Biochemist: A tryptophan sits on the helical face of this bacterial toxin, and the first CDR of a nanobody lies against it. I want to know what makes a nanobody suit that site better. These are the two chains, each numbered sequentially from its first residue.
Target, the toxin: MNYRISNEAFNDLEKIWLYTFENWSLKQADHYFDLLINEIEYLSKNPESGKDYSKIRKGYCRSRVKSHFIFYKINLKDKEIEIIRILHQQMDISTRLDE
Starting nanobody: QVQLVETGGGLVQAGGSLRLSCATSGFIDNPFRTGWYRQAPGKERELVASILESGTTVYADSVKGRFTISRDNAKNTISLEMNSLKPDDTAVYYCNIREPSRSGERNWGQGTQVTVSS

Here is the predicted structure of the unmutated complex.
Amino acid sequence: MNYRISNEAFNDLEKIWLYTFENWSLKQADHYFDLLINEIEYLSKNPESGKDYSKIRKGYCRSRVKSHFIFYKINLKDKEIEIIRILHQQMDISTRLDE
Amino acid sequence: QVQLVETGGGLVQAGGSLRLSCATSGFIDNPFRTGWYRQAPGKERELVASILESGTTVYADSVKGRFTISRDNAKNTISLEMNSLKPDDTAVYYCNIREPSRSGERNWGQGTQVTVSS
């Protein structure tokens, strides 16, 4: 399948990159960005590999990369996944998904 | 595949100014981060300045207040305005784009030489 990154998930990626750059290094920030992108691309080819999150938020799936969850929806009609948010595991997930 | 072409380098006296330009060819769907790097002989390539998709900029401490990165989305160009140049700024300058795609290995171009004489 193809994938699309929502505006909100792009903002999440920027915040993660900036935080990692400021607290560790450019090398670590780029590496972590690549890990997140690698998982997104894997999910586009294996959309069922994430965990079903529908009991908490209808239509949502999630996958984990280190300390972050990638939240996505599968659009079978368009044969694509949409990356909705990328949130740290310690965040208030319910509140952040409503934003 | 996107190709990157750097221009605007040259020889300049300390205290002078240069404006570097990076033209992109090919399609860039959703760039995440674009920026300028430099490499002096015998040294590792280092980040000089970056601009994120949101427009947020970051600079190396050594160039803050002297260099300004800017982006023109209509022309797919990224510029680096360099003022108050120092001999330590002498390097080959490269531009680079990070997108959320893994397809293909990104190649560094030839870059543009900046030489600052004292």

Structural biologist: The tryptophan is the toxin's W17. Around it lie greasy residues, F10, L13, L18, F21 and F33, with acidic E14, D30, D34 and E41 among them. The nanobody meets W17 with F32 and R33 of CDR1. One caution covers everything that follows: the structures and the binding effects alike come from a prediction model, and none has been measured at the bench.

Biochemist: The starting design is our first incumbent. Take a variant with F32N in CDR1, T56G in CDR2 and R102K in CDR3. F32 packs on the toxin's F10, L13, E14, W17 and F33, T56 on L18, and R102 on E41, with a backbone hydrogen bond there too. Would this become a poorer binder?

Structural biologist: Yes, a far poorer one, by prediction. The model finds no dependable placement, so there are no new contacts to read. Small, polar N32 probably can't replace an aromatic ring among greasy residues, but the three mutations aren't separated. The incumbent stays.

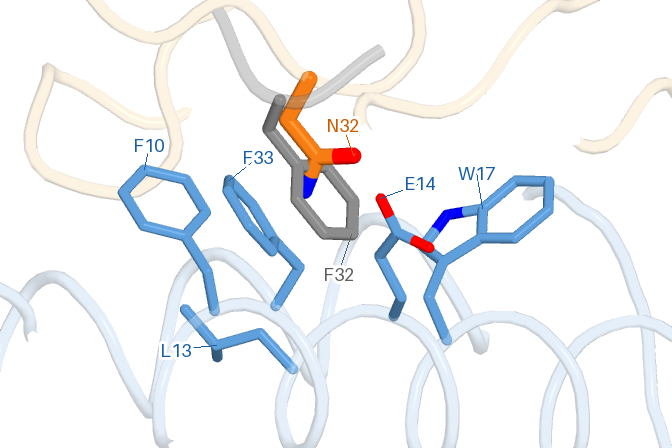
Close-up of F32N laid onto the earlier design's pose, with toxin residues F10, L13, E14, W17 and F33 in blue, the old side chain in gray and the new one in orange. Each close-up shows one of several predicted models, with close polar atoms joined by dashes; a bond that most other predictions lack is treated as absent in the text.

Biochemist: Next, F32Y, L52S and S101P. F32 makes the contacts just described, L52 in CDR2 packs on E14 and L18, and S101 in CDR3 only grazes Y3, I37 and E41. Is binding lower or higher?

Structural biologist: Much lower, the model predicts, and again without a pose to trust. L52S swaps a greasy side chain for a small polar one, which may cost contact with L18. How much F32Y or S101P adds can't be told. The incumbent is unchanged.

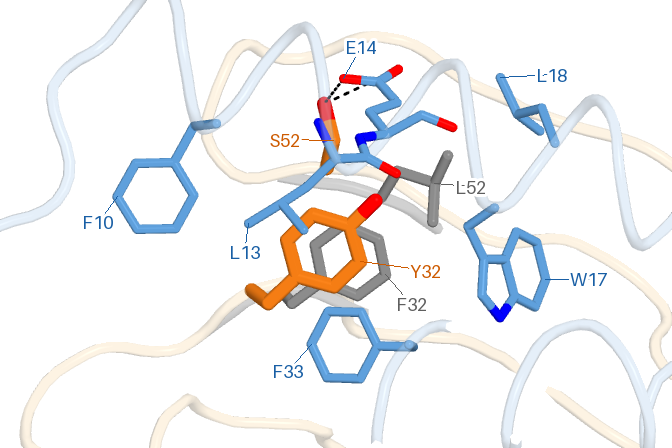
Close-up of F32Y and L52S, with toxin residues F10, L13, E14, W17, L18 and F33.

Biochemist: Now F32R, L52R and P100H. P100, in CDR3, packs on I5 and F10 and makes a backbone hydrogen bond to Y3. How does binding shift, if at all?

Structural biologist: It shifts sharply downward in the prediction, and no reliable pose emerges. Two of these mutations put positive charge where F32 and L52 offered greasy surface, a likely poor match for F10, W17 and L18. P100H can't be judged separately. We keep the incumbent.

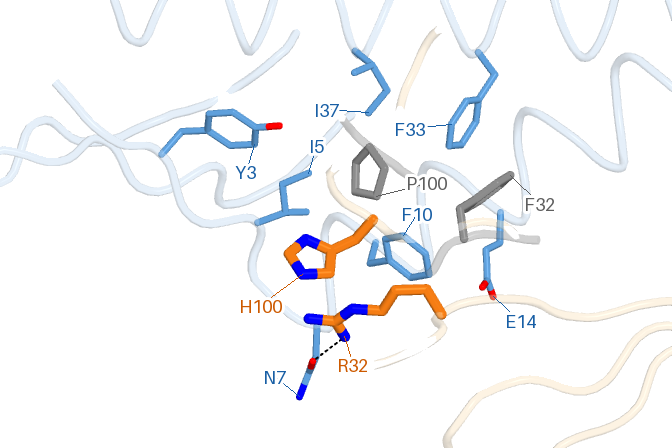
Close-up of F32R and P100H, with toxin residues Y3, I5, N7, F10, E14, F33 and I37.

Biochemist: Consider P100Y alone, at that same CDR3 position against I5, F10 and Y3. Would the nanobody become a poorer binder?

Structural biologist: No, a better one, as modelled. Y100 packs on I5, F10, F33 and I37, though the backbone bond to Y3 goes, along with N30's contact with F10 and L52's with L18. The larger aromatic side chain probably repays those losses by covering more greasy surface. P100Y becomes the incumbent.

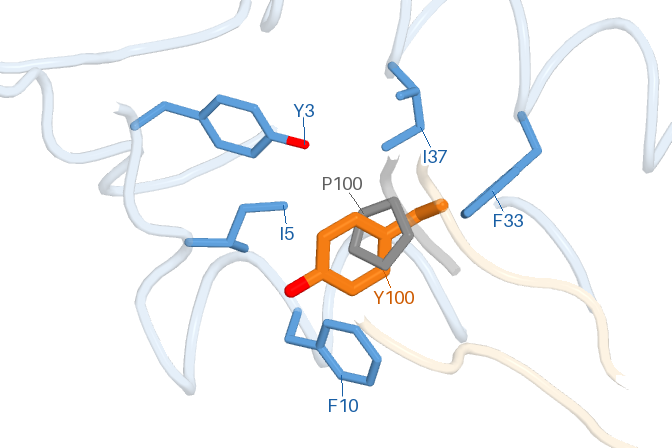
Close-up of P100Y, with toxin residues Y3, I5, F10, F33 and I37.

Biochemist: On that design, try F32Y, R33K and S54Q. R33 packs on W17 and forms a salt bridge with D30. S54, in CDR2, hydrogen-bonds to E14 through both backbone and side chain. Is binding lower or higher?

Structural biologist: Much lower, by prediction. K33 keeps W17 and D30, but Y32 reaches only F10 and F33, and Q54 packs on E14 without the hydrogen bonds. The thinner contact at 32 and the lost bonds at 54 may both matter; this variant can't divide the blame. The incumbent holds.

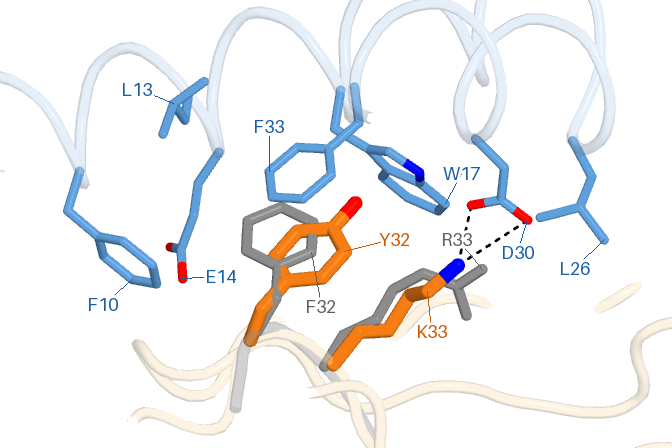
Close-up of F32Y and R33K, with toxin residues F10, L13, E14, W17, L26, D30 and F33.

Biochemist: Then F32I, Y100W and R102W. F32 and Y100 cover the greasy patch, while R102 now forms a salt bridge with E41. How does binding shift?

Structural biologist: Steeply downward, the model suggests. W100 keeps Y100's contacts and adds Y3, yet I32 packs only on F33 and W102 merely grazes I37 and E41. Isoleucine, smaller and not aromatic, likely fills the site around W17 less well. The incumbent remains.

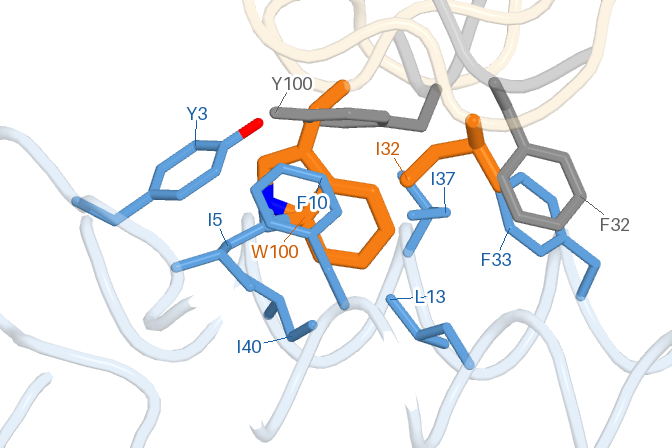
Close-up of Y100W and F32I, with toxin residues Y3, I5, F10, L13, F33, I37 and I40.

Biochemist: What about P31T and R33T in CDR1, with R102G in CDR3? P31 only brushes F10, R33 holds W17 and D30, and R102 pairs with E41. Would this be a poorer binder?

Structural biologist: Yes, a far poorer one, by computation. T31 and T33 make no steady contact, and G102 keeps only a backbone hydrogen bond to E41. The framework residue R106 does form a salt bridge with D30, but that evidently doesn't rescue the design. Losing the positive charge at 33 is a plausible part of the cost. The incumbent stands.

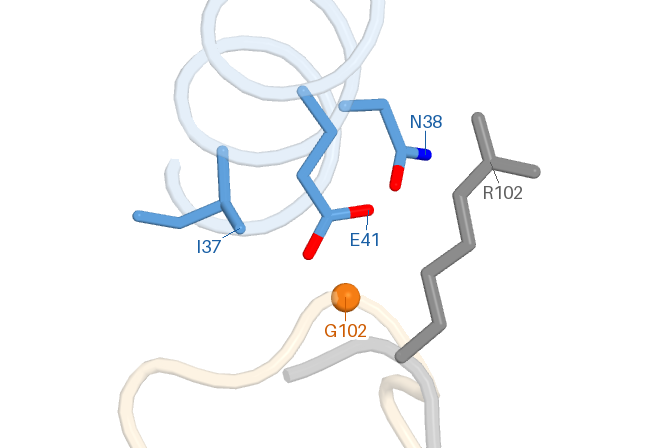
Close-up of R102G, with toxin residues I37, N38 and E41.

Biochemist: Now V58S, Y100E and R102F. V58, in CDR2, packs on W17 and F21; Y100 and R102 are as before. Is binding higher or lower?

Structural biologist: Much lower in the prediction, with no trustworthy pose. E100 would set a negative charge against I5, F10, F33 and I37, which probably suits them badly, but S58 and F102 may contribute. No change of incumbent.

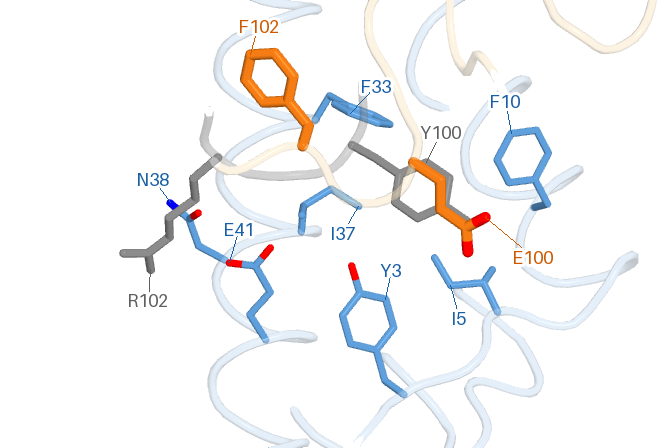
Close-up of Y100E and R102F laid onto the earlier design's pose, with toxin residues Y3, I5, F10, F33, I37, N38 and E41.

Biochemist: Take R33T, S54T and T56V. R33 has its D30 salt bridge, S54 its bonds to E14, and T56 just grazes L18. How does binding shift?

Structural biologist: Strongly downward, as predicted. T54 keeps both hydrogen bonds and V56 still grazes L18. T33 touches W17 but can't pair with D30, so the missing charge is the likeliest reason, though not an isolated one. The incumbent carries on.

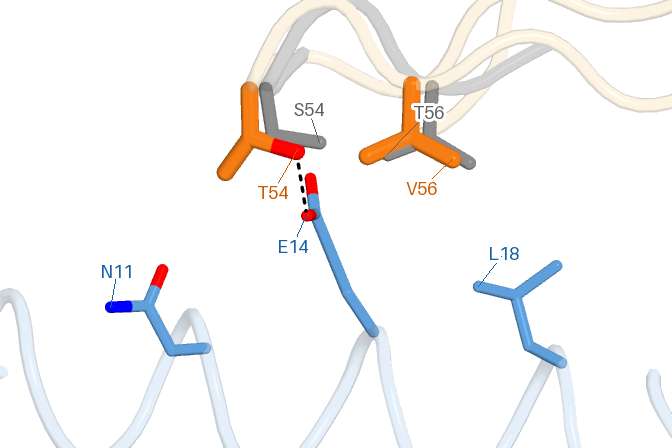
Close-up of S54T and T56V, with toxin residues N11, E14 and L18.

Biochemist: A single mutation, E53Y in CDR2. E53 packs on F10 and makes a backbone hydrogen bond to E14. Would the nanobody bind less well?

Structural biologist: Yes, it is expected to be a poorer binder, though not drastically so. Y53 still packs on F10, but the backbone bond to E14 is gone and Y100 no longer reaches I37. L52 regains L18. The lost bond may outweigh that gain. We stay with the incumbent.

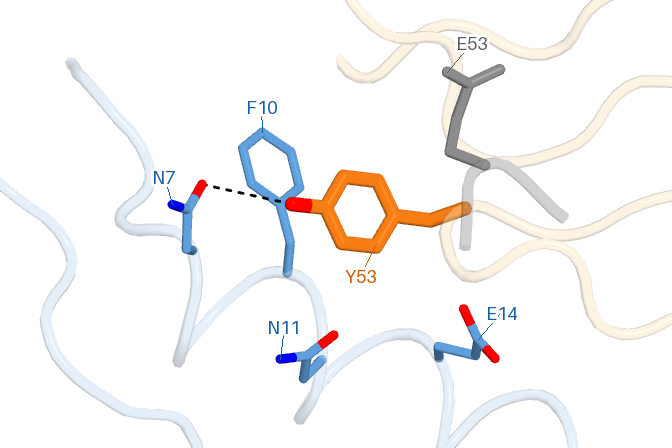
Close-up of E53Y, with toxin residues N7, F10, N11 and E14.

Biochemist: R102P alone, then, giving up the salt bridge with E41. Is binding lower or higher?

Structural biologist: Neither; the model rates it essentially the same. P102 packs on I37 and E41, and that packing may make up for the lost charge pairing. The incumbent isn't replaced.

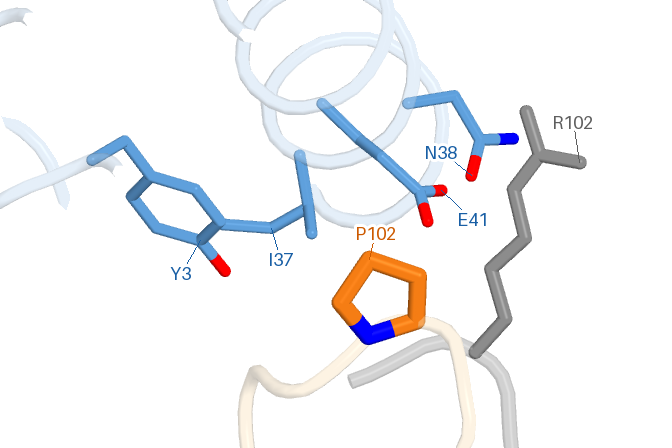
Close-up of R102P, with toxin residues Y3, I37, N38 and E41.

Biochemist: And R102I alone, at the same salt bridge?

Structural biologist: Binding doesn't shift appreciably, by prediction. I102 packs on N38 and E41 and makes a backbone hydrogen bond to E41. As with proline, new contacts probably offset the missing charge. The incumbent stays put.

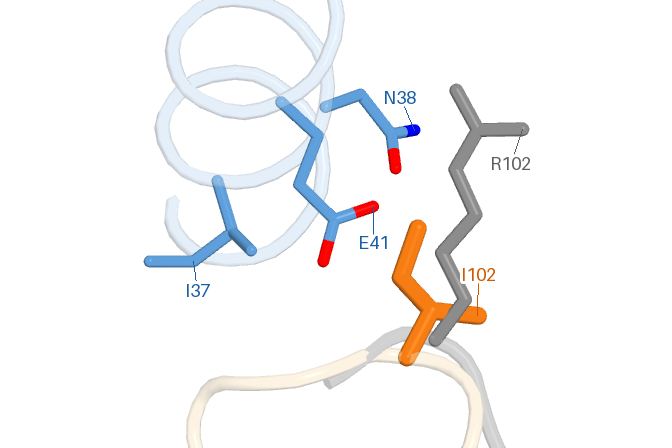
Close-up of R102I, with toxin residues I37, N38 and E41.

Biochemist: Next come E53K, S54T and V58R, all in CDR2. E53 touches F10 and E14, S54 bonds to E14, and V58 packs on W17 and F21. Would this be a poorer binder?

Structural biologist: Yes, much poorer, as computed. R58 finds a salt bridge with E22 but leaves W17 and F21. K53 keeps F10 without the bond to E14, and T54 keeps only its side-chain bond. Trading greasy contact for charge at 58 is a likely cost, one among several. The incumbent survives.

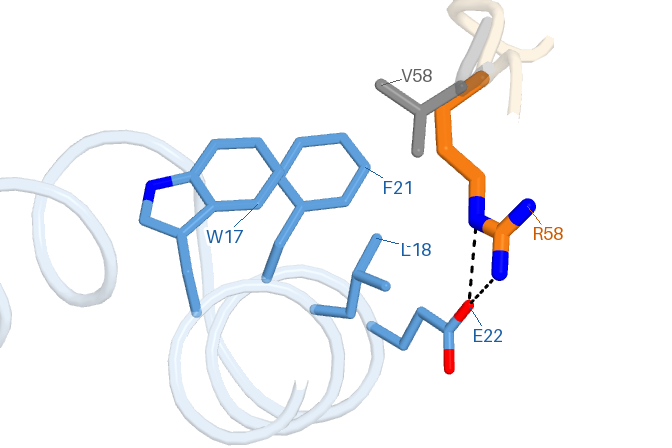
Close-up of V58R, with toxin residues W17, L18, F21 and E22.

Biochemist: L52K, V58A and E99R? L52 now packs on E14 and W17, V58 on W17 and F21, and E99 of CDR3 grazes F33. Is binding higher or lower?

Structural biologist: Far lower, the prediction says. K52 pairs with E14, but A58 makes no steady contact, and R33 loses its salt bridge with D30. R99 only grazes F33, as E99 did. Less greasy cover over W17 probably hurts, whichever mutation starts it. The incumbent is kept.

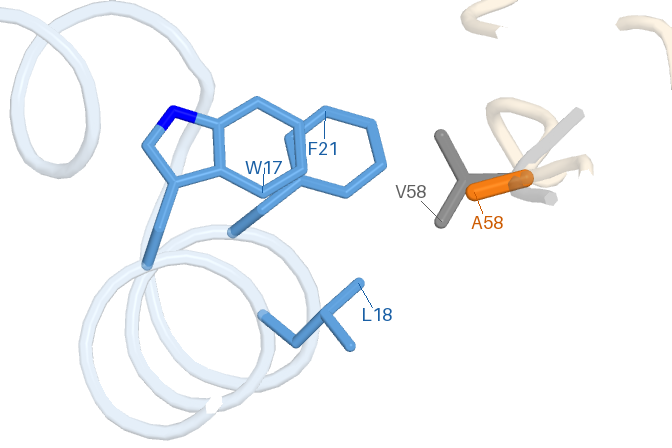
Close-up of V58A, with toxin residues W17, L18 and F21.

Biochemist: Now three neighbors in CDR3: E99R, Y100A and S101R. E99 grazes F33, Y100 packs on I5, F10, F33 and I37, and S101 grazes E41. How does binding shift?

Structural biologist: Upward, by prediction. A100 gives up Y100's broad packing but makes a backbone hydrogen bond to Y3, and R101 packs on Y3. R99 still does little. The new hold on Y3 may explain the gain, but the three mutations can't be ranked. All three enter the incumbent.

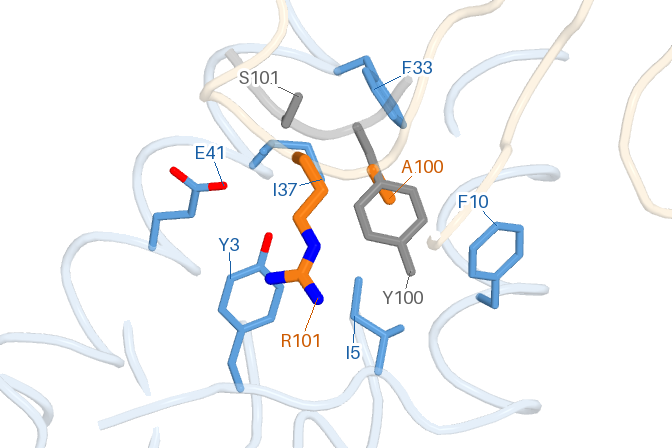
Close-up of Y100A and S101R, with toxin residues Y3, I5, F10, F33, I37 and E41.

Biochemist: On this design, R33K, E53W and R102T. R33 holds W17 and D30, and E53 holds F10 and E14. R102 pairs with E41 but also lies near the toxin's K45, a like charge. Would it bind less well?

Structural biologist: No, about as well as before, in the model. K33 keeps both partners. W53 packs on N7, F10 and N11 and retains the backbone bond to E14. T102 packs on I37, N38 and E41 and hydrogen-bonds to E41. Why the extra contacts bring no predicted gain isn't clear from the structure. The incumbent remains.

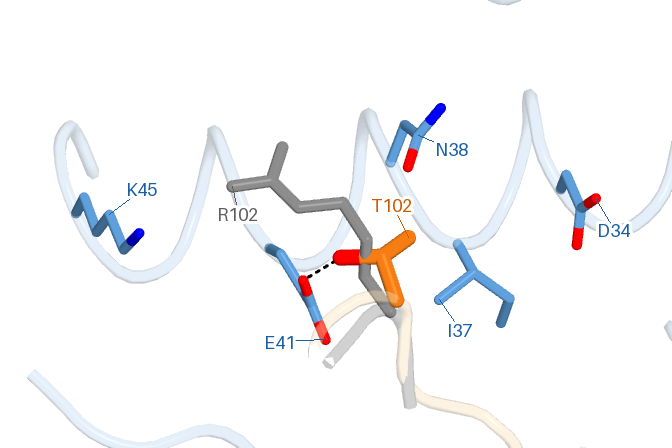
Close-up of R102T, with toxin residues D34, I37, N38, E41 and K45.

Biochemist: R102L alone, from the same arginine between E41 and K45: lower or higher?

Structural biologist: Neither, by prediction. L102 packs on N38 and E41 and keeps the backbone bond to E41. It loses an attraction to E41 and a repulsion from K45, which may roughly cancel. The incumbent is unchanged.

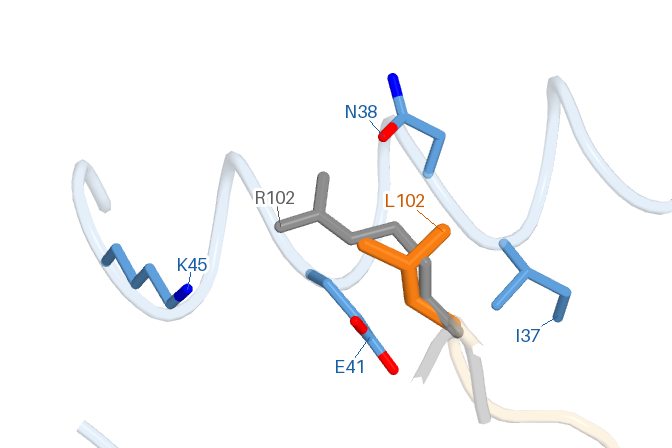
Close-up of R102L, with toxin residues I37, N38, E41 and K45.

Biochemist: R98K, in CDR3? R98 packs on D30 and forms salt bridges with D30 and D34.

Structural biologist: Binding isn't predicted to shift. K98 keeps the salt bridge with D34 and packs on F33, though it lets go of D30. Keeping the positive charge is probably what counts. The incumbent stays.

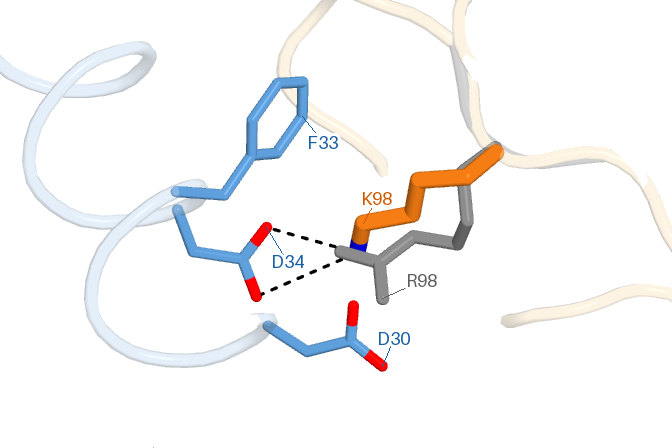
Close-up of R98K, with toxin residues D30, F33 and D34.

Biochemist: Then E53Y, R102P and S103E together. E53 packs on F10 with a backbone bond to E14, R102 sits between E41 and K45, and S103 makes no steady contact. Would this be a poorer binder?

Structural biologist: No, a better one, the model predicts. Y53 now packs on N7, F10 and N11, hydrogen-bonds to N7 and keeps the backbone bond to E14. P102 packs on I37 and E41, while E103 touches nothing steadily. N30 regains F10, L52 regains L18, and T56 bonds to E14. Y53's wider contact is a likely contributor, but the mutations aren't separated. All three join the incumbent.

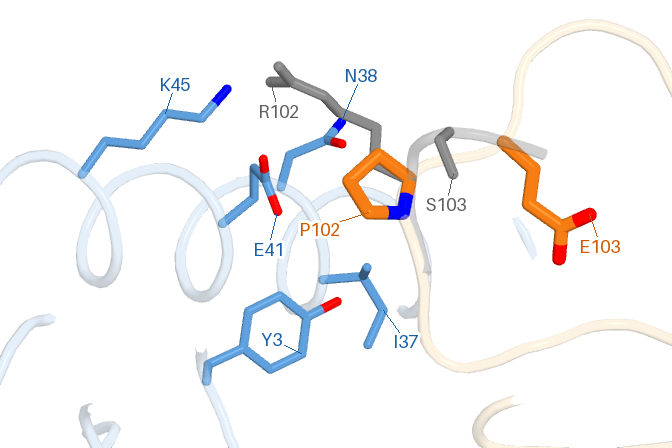
Close-up of R102P and S103E, with toxin residues Y3, I37, N38, E41 and K45.

Biochemist: Which design is the overall best?

Structural biologist: This incumbent, predicted to bind far better than the starting nanobody. It carries E53Y, E99R, P100A, S101R, R102P and S103E.
Final nanobody: QVQLVETGGGLVQAGGSLRLSCATSGFIDNPFRTGWYRQAPGKERELVASILYSGTTVYADSVKGRFTISRDNAKNTISLEMNSLKPDDTAVYYCNIRRARPEGERNWGQGTQVTVSS

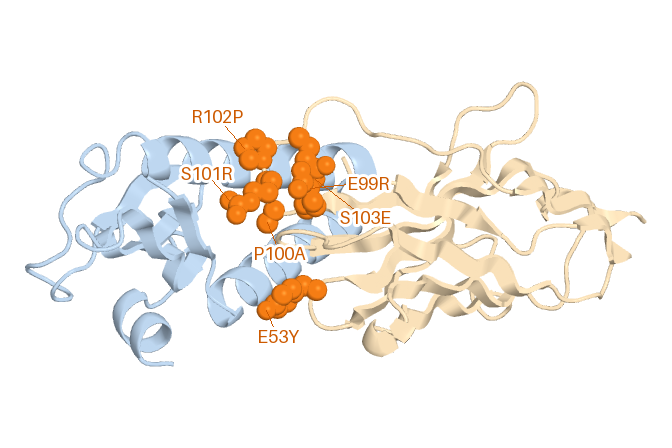
The whole final complex, with the toxin in pale blue, the nanobody in pale orange, and the side chains that differ from the start as orange spheres.

Biochemist: So what does this toxin want from a binder?

Structural biologist: The predictions favor a greasy core around W17. Keep F32: asparagine, tyrosine, arginine and isoleucine there all came with large predicted losses, though never alone. L52 and V58 follow the same pattern, with polar, charged or smaller replacements always in failing company.

Biochemist: And the charges?

Structural biologist: Position 33 favors a positive side chain facing D30. Lysine appears in a variant that holds level, while threonine appears in two that fall far. At 98, arginine and lysine do equally well near D30 and D34. S54's hydrogen bonds to E14 look worth keeping, though no variant tests them alone.

Biochemist: Where is there freedom?

Structural biologist: At 102, where proline, isoleucine and leucine each match arginine on their own. Positions 53 and 100 depend on their surroundings. Y53 is worse alone beside Y100, yet belongs to a better variant beside A100. Tyrosine beats proline at 100, but alanine does better still when R99 and R101 come with it. R101's contact with Y3 looks useful, without being proven separately. What to avoid is charge or polarity set against the greasy core, and the loss of positive charge opposite D30.